The target is the polymer-forming cytoskeletal protein from Flavobacteriaceae.

Target sequence: MKRDKKLDSSSIQNIISPSTRVKGDFSSNGDIRVDGYLEGTVKTSGKVVVGKDGQIVGKLECTSAYFEGAFQGEMKIENTLTLKASAKIEGDVVTEKLMVEPGAIFNVSCVMKSTVKDLKGDAKTQKTA

Starting minibinder sequence: SEEERLLRRYGEFRFKFSLRYNPRTGEPEASMSDFTAEDAESAAEEEEAFRRLFQALLDMYRRAQ

Co-folded model of the target and the binder:
Amino acid sequence: MKRDKKLDSSSIQNIISPSTRVKGDFSSNGDIRVDGYLEGTVKTSGKVVVGKDGQIVGKLECTSAYFEGAFQGEMKIENTLTLKASAKIEGDVVTEKLMVEPGAIFNVSCVMKSTVKDLKGDAKTQKTA
Amino acid sequence: SEEERLLRRYGEFRFKFSLRYNPRTGEPEASMSDFTAEDAESAAEEEEAFRRLFQALLDMYRRAQ
Repeated sequence: MKRDKKLDSSSIQNIISPSTRVKGDFSSNGDIRVDGYLEGTVKTSGKVVVGKDGQIVGKLECTSAYFEGAFQGEMKIENTLTLKASAKIEGDVVTEKLMVEPGAIFNVSCVMKSTVKDLKGDAKTQKTA
Repeated sequence: SEEERLLRRYGEFRFKFSLRYNPRTGEPEASMSDFTAEDAESAAEEEEAFRRLFQALLDMYRRAQ
């Protein structure tokens, strides 16, 4: 019985190569690695990894994201957004936890909130800050 | 972690955040503005939440080194 399934089933199932450009909506339940250019909406229940040559422009929704590359637009990350030293992020970010390495460029409007905070307080009475 | 404790207490934070490397000083430059804490009950409490969160994010940055 094998114990290192991590590379087999929950690892990267979708890879956008450096020479690839995608425009449109990309939906999955698996992990996604972007080493090329993706413009539009990326949505998955898995993780997204953006390599040094990768770029996403538009909307990103996922459970956790790991950036070495660039992002511009709107992202909603359920758990953790991790920015490595080469990352460049601009736009709007919603996440629970933010991890940033020295060197990253991060210029955002941010909302930090717990995923366990339900819609009840958010949906009915839009509180003014 | 401090971030998790703060998030549990205040529910939600909204802010603008800039972080970049300053090649002149060799230090990271970070700023946070337009800050609100959802469950803060006073301006003074919100200011304290601001300082604690900003420091926690800077501390995390230093630990990553």

All structures and binding outcomes here come from computed predictions rather than measurements.

The first step makes the replacement K16I in the binder's first strand, where Lys16 rests against target Ser109. Introducing it is predicted to lower binding, so the starting design remains the incumbent, the best design so far. The variant has no reliable bound pose. A branched hydrocarbon may be a poor neighbor for the serine hydroxyl.

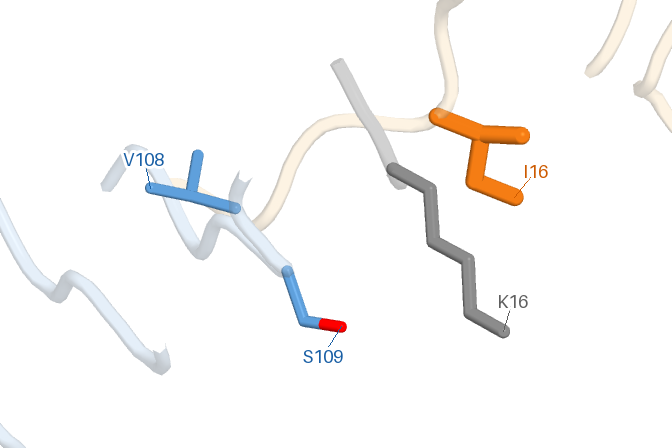
K16I beside target Val108 and Ser109, with the old side chain in gray, the new one in orange and target residues in blue. In every panel, a dashed line is a polar contact in that particular model; some don't hold up in repeat predictions, and the text doesn't count them.

D39S changes a binder loop aspartate that has no steady contact with the target. Predicted affinity stands below that of the incumbent. The variant cannot be placed with confidence, and the contacts do not explain the loss.

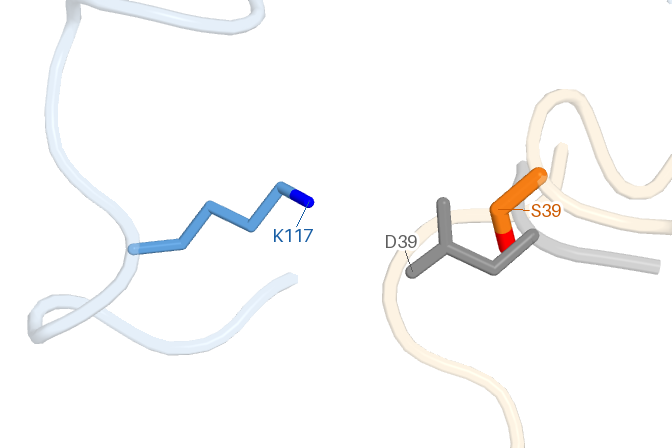
D39S, shown with target Lys117.

Next comes K16R, which puts arginine in place of the lysine against target Ser109. It leaves predicted binding about the same, and the incumbent stays. Binder Arg16 hydrogen-bonds to that serine, and probably substitutes well because it is also long, flexible and positively charged.

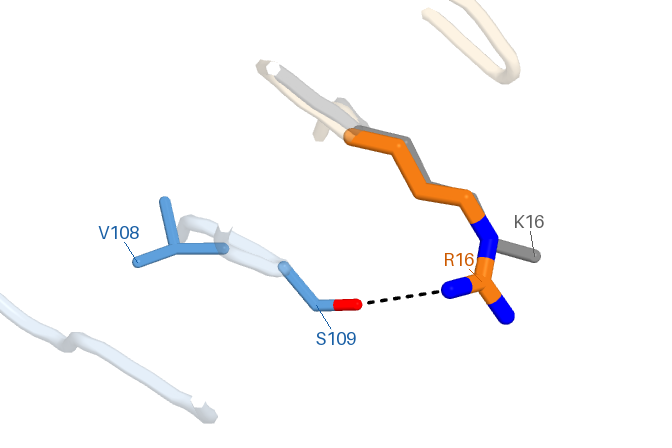
K16R beside target Val108 and Ser109.

K16L swaps the same lysine, next to target Ser109, for leucine. Introducing it is expected to weaken binding. No dependable pose emerges. Leucine and isoleucine branch at different points yet both fall short, which suggests that the lost length or charge matters.

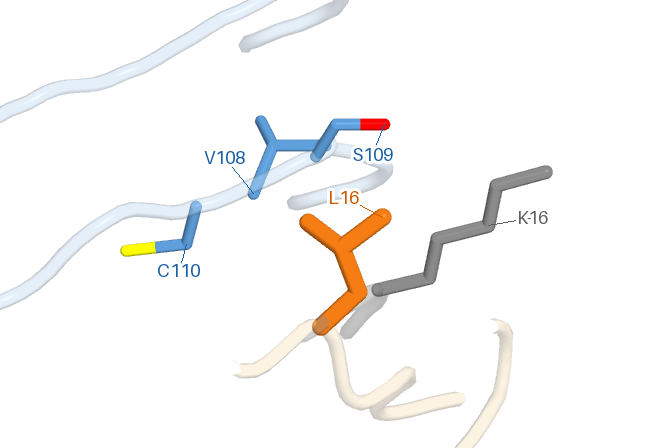
K16L with target Val108, Ser109 and Cys110.

R14V shortens a residue of the binder strand that lies against target Val111. Computed affinity falls below the incumbent's. The bound arrangement is uncertain, but valine may lack the reach or the charge that arginine supplies.

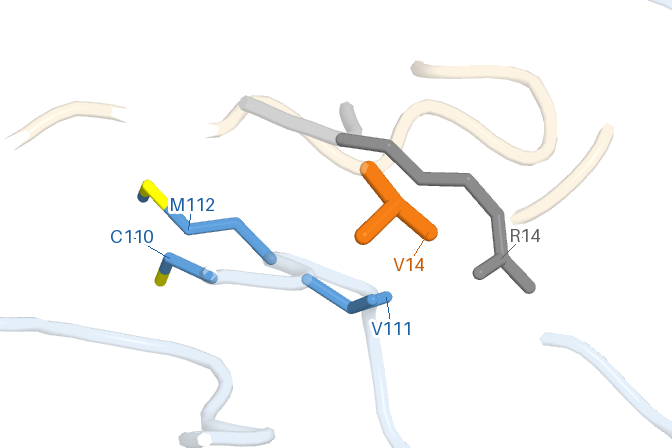
R14V with target Cys110, Val111 and Met112.

L19R replaces a binder strand leucine whose backbone hydrogen-bonds to that of target Phe106. It hurts predicted binding, and no trustworthy complex is obtained. Arginine could make the same backbone bond, so the likelier problem is a charged side chain in nonpolar surroundings.

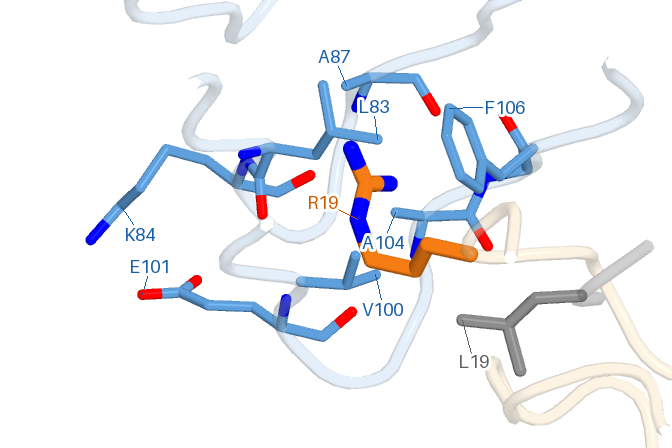
L19R among target residues including Leu83, Val100, Ala104 and Phe106.

F15W enlarges binder Phe15, which pairs with the backbone of target Cys110 and presses against both that residue and target Met112. Introducing it is predicted to reduce binding. The variant has no convincing pose, possibly because the indole is too large for the space the phenyl ring fills.

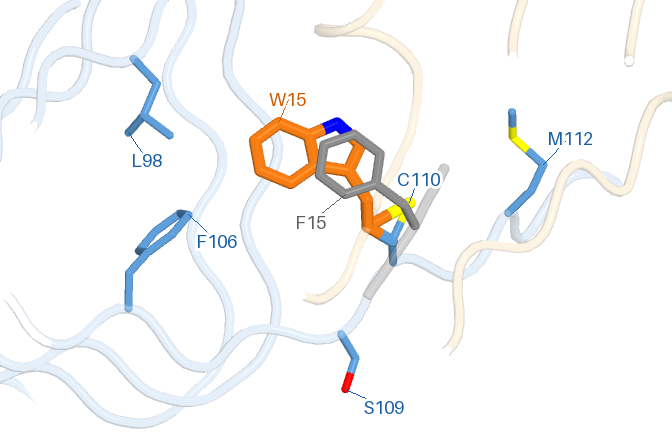
F15W with target Leu98, Phe106, Cys110 and Met112.

S18L alters the binder strand serine that hydrogen-bonds to target Asn107. Modelled affinity stands below that of the incumbent. The pose is unresolved, though a leucine side chain offers no polar partner for the asparagine, which may account for the drop.

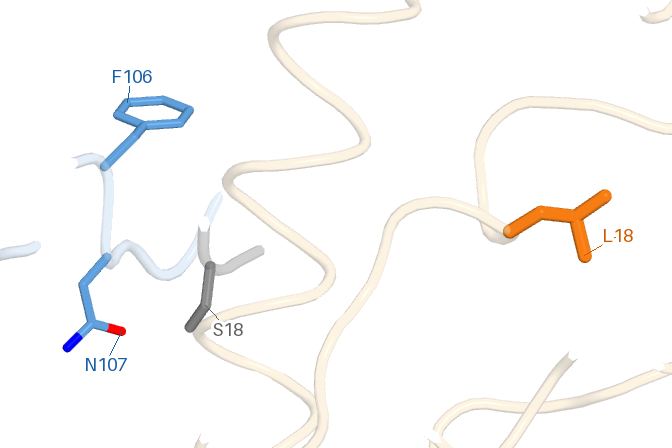
S18L beside target Phe106 and Asn107.

Consider E12R and L19K together. Binder Glu12 touches target Val111 and Lys113, while binder Leu19 pairs with the backbone of target Phe106. The combination hurts predicted binding and leaves no reliable pose. Arginine might repel target Lys113, and lysine again puts charge at binder position 19, but this step isolates neither effect.

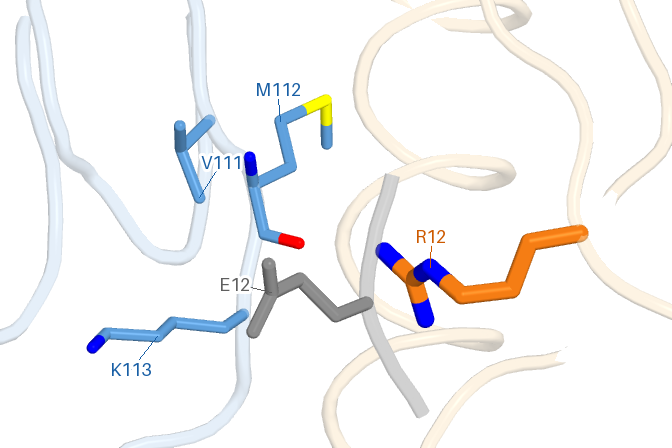
E12R with target Val111, Met112 and Lys113.

F17L trims binder Phe17, a strand residue that sits against target Phe106 and shares a backbone hydrogen bond with target Val108. Introducing it is predicted to raise binding greatly, and the variant becomes the incumbent. Leu17 keeps both interactions, and binder Met60 gains contact with target Val100. The smaller hydrophobic side chain may let the binder's strand and second helix settle more snugly onto the target.

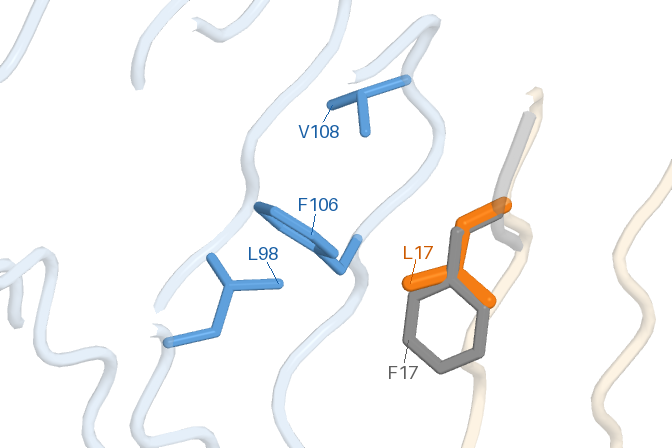
F17L with target Leu98, Phe106 and Val108.

With Leu17 carried forward, M60L changes the binder's second helix where methionine lies across target Met99 and Val100. Predicted affinity stands far below the incumbent's. Leu60 only grazes target Leu98 and Val100. Binder Ala64 loses contact with target Pro102, although binder Glu3 now meets target Met112. A shorter, branched side chain probably cannot reach along the target strand as methionine does.

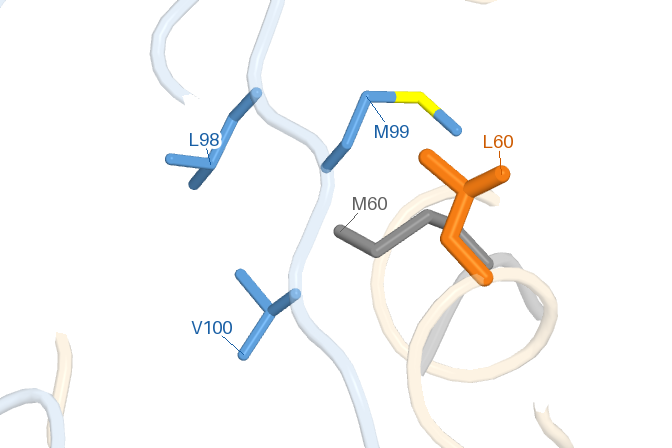
M60L beside target Leu98, Met99 and Val100.

The next step combines K16Y and L19F. Binder Lys16 touches target Ser109, and binder Leu19 now nestles against target Val100 and Phe106 while bonding to the latter's backbone. The pair hurts computed binding. Tyr16 contacts target Asn107 and Val108 instead, and Phe19 keeps the leucine's interactions. Hydrogen bonds also appear from binder Ser18 to target Asn107 and from binder Tyr61 to the backbone of target Gly103. Lost charge or added bulk may outweigh these, but neither replacement can be singled out.

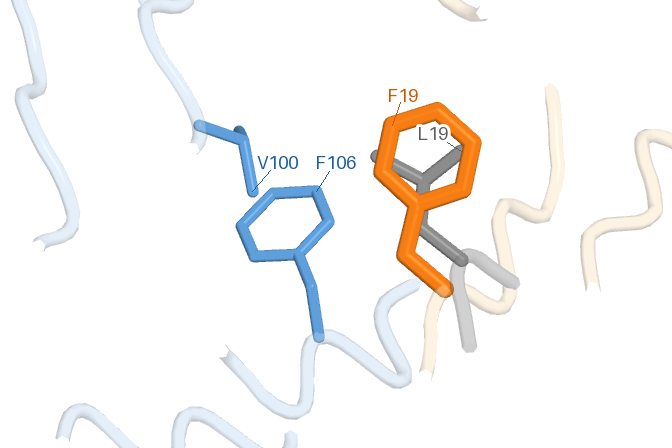
L19F with target Val100 and Phe106.

K16T puts a short polar residue in place of the lysine beside target Ser109. Introducing it is expected to lower binding. Thr16 makes only glancing contact with target Val108 and Ser109, and binder Ala64 leaves target Pro102. The Ser18 and Tyr61 hydrogen bonds of the previous step appear here too, and binder Asp39 meets target Lys120. Polarity alone seems insufficient at position 16, where only lysine and arginine hold up.

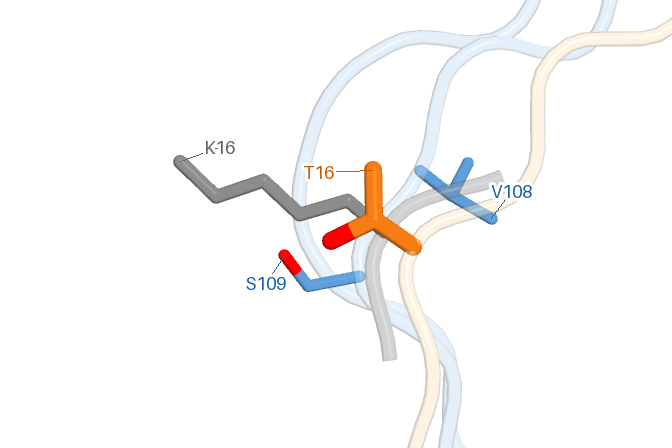
K16T beside target Val108 and Ser109.

M60Q exchanges the binder methionine on target Met99 and Val100 for glutamine. Predicted affinity stands roughly level with that of the incumbent, which is retained. Gln60 hydrogen-bonds to the backbone of target Leu98 and Val100, and its methionine-like reach may let these bonds stand in for hydrophobic packing. Binder Ala64 again loses target Pro102, so that loss alone is unlikely to explain the M60L result.

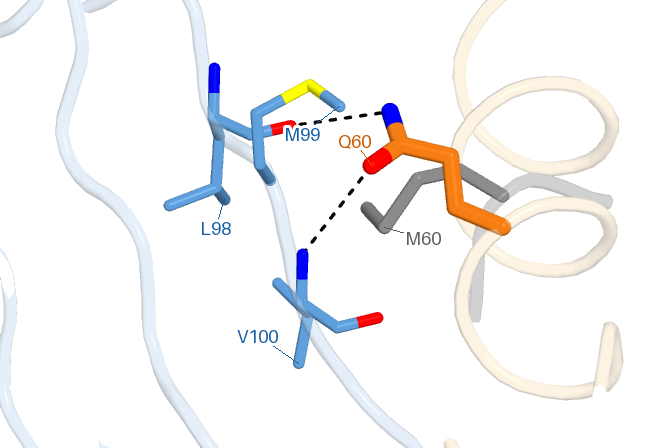
M60Q beside target Leu98, Met99 and Val100.

Now take F15M with R62W. Binder Phe15 contacts target Cys110 and Met112 and pairs with the cysteine's backbone, whereas Arg62, in the binder's second helix, just brushes target Pro102. Together they hurt predicted binding severely, and no credible pose remains. Losing the phenyl ring is a plausible cause, given F15W, but the new tryptophan could also contribute.

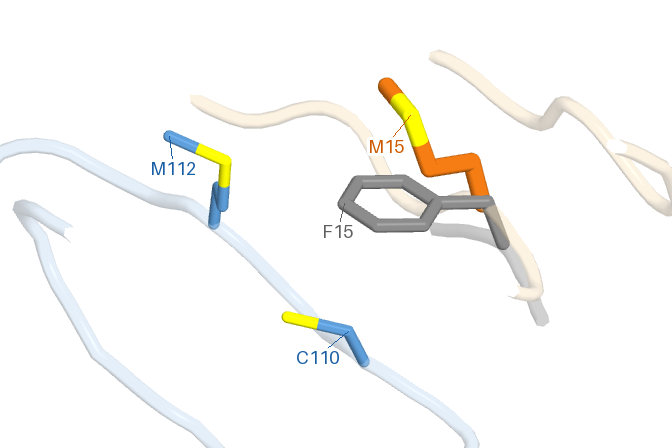
F15M with target Cys110 and Met112.

R14M replaces the binder arginine against target Val111 with a long, neutral side chain. Introducing it is predicted to lower binding sharply. The pose shifts, Met14 finds no steady partner, and binder Arg20 loses contact with target Ile105. Taken with R14V, this suggests that arginine's charged tip helps position the strand.

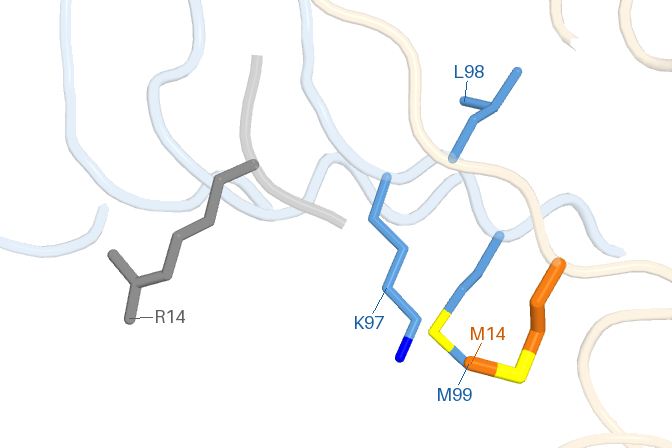
R14M, shown with target Lys97, Leu98 and Met99.

Y21M changes the binder strand where tyrosine rests on Gly103 in a target loop. Computed affinity stands above the incumbent's, so the replacement is carried forward. Met21 lies against target Pro102, and binder Tyr61 gains a hydrogen bond to the backbone of target Gly103, while binder Arg20 parts from target Ile105. Flexible methionine may fit this loop better than a rigid ring.

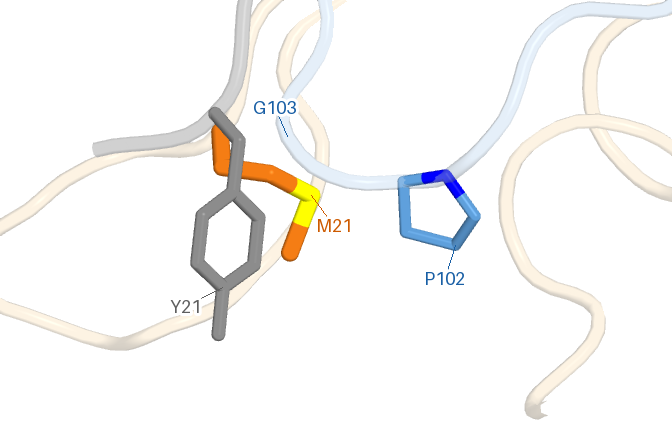
Y21M beside target Pro102 and Gly103.

Consider E3Q, in the binder's first helix, with E38R, in a loop. Neither glutamate has a steady target contact. The pair helps predicted binding, and both join the incumbent. Gln3 hydrogen-bonds to the backbone of target Leu98 and touches target Met112, and binder Leu57 also reaches target Leu98. Arg38 has no lasting partner on the target. The contacts point toward the neutral amide at position 3, but the replacements are not tested separately, and the more positive overall charge may matter too.

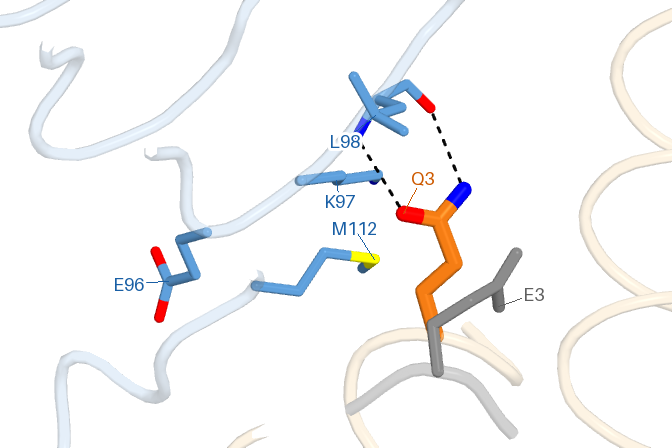
E3Q with target Glu96, Lys97, Leu98 and Met112.

F13Y adds a hydroxyl to binder Phe13, a strand residue that lies against target Met112 and pairs with its backbone. Introducing it is predicted to lower binding, so the incumbent stays. Tyr13 keeps both interactions, but binder Gln3 and Leu53 lose target Met112, and binder Leu57 loses target Leu98. New packing of binder Gln3 with target Leu98 and binder Tyr61 with target Gly103 apparently does not compensate. The hydroxyl may unsettle the hydrophobic cluster around the target methionine.

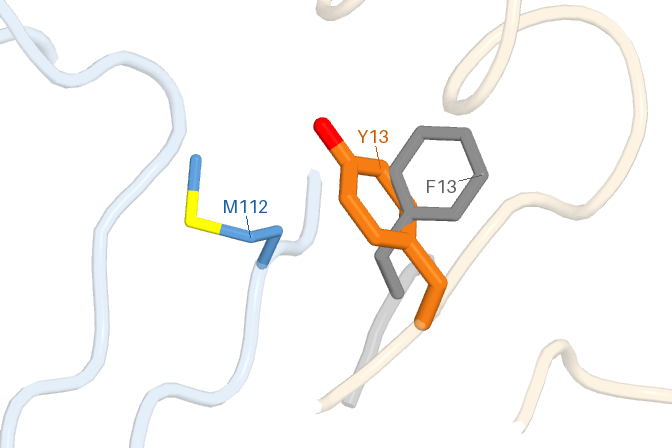
F13Y beside target Met112.

The best design overall carries E3Q, F17L, Y21M and E38R. It has a confidently modelled interface and is predicted to bind far better than the start.

Final sequence: SEQERLLRRYGEFRFKLSLRMNPRTGEPEASMSDFTARDAESAAEEEEAFRRLFQALLDMYRRAQ

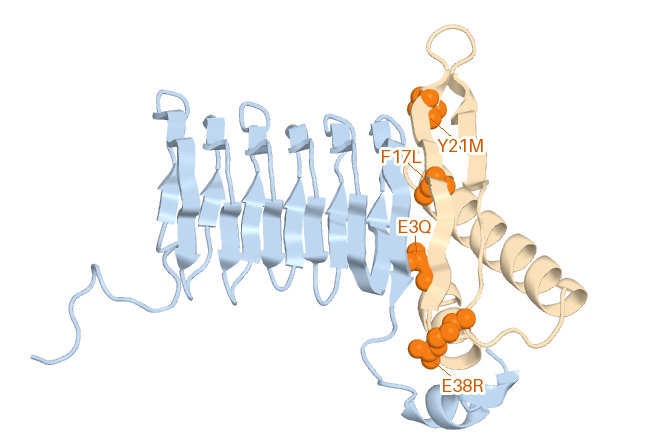
The whole final complex, with the target in pale blue, the binder in pale orange and the side chains that differ from the start as orange spheres.

For this target, the predictions favor a binder strand whose positions 13, 15, 17 and 19 pair, backbone to backbone, with target Met112, Cys110, Val108 and Phe106. These side chains do best when hydrophobic and closely sized: phenylalanine at 13 and 15, and leucine at 17 and 19, with Leu17 giving the largest predicted gain. Between them, long positive side chains are preferred, arginine at 14 and lysine or arginine at 16. Serine suits position 18, and methionine at 21 suits the target loop at Pro102.

The binder's helices complete the modelled interface, with Leu7 and Leu53 on target Met112, Leu57 on target Leu98 and Tyr61 along the target loop. Position 60 favors the reach of methionine or glutamine, and Gln3 with Arg38 is favored as a pair. The predictions argue against the uncharged replacements tried at binder positions 14 and 16, positive charge at 19, tyrosine at 13, tryptophan at 15, leucine at 18 or 60, and serine at 39.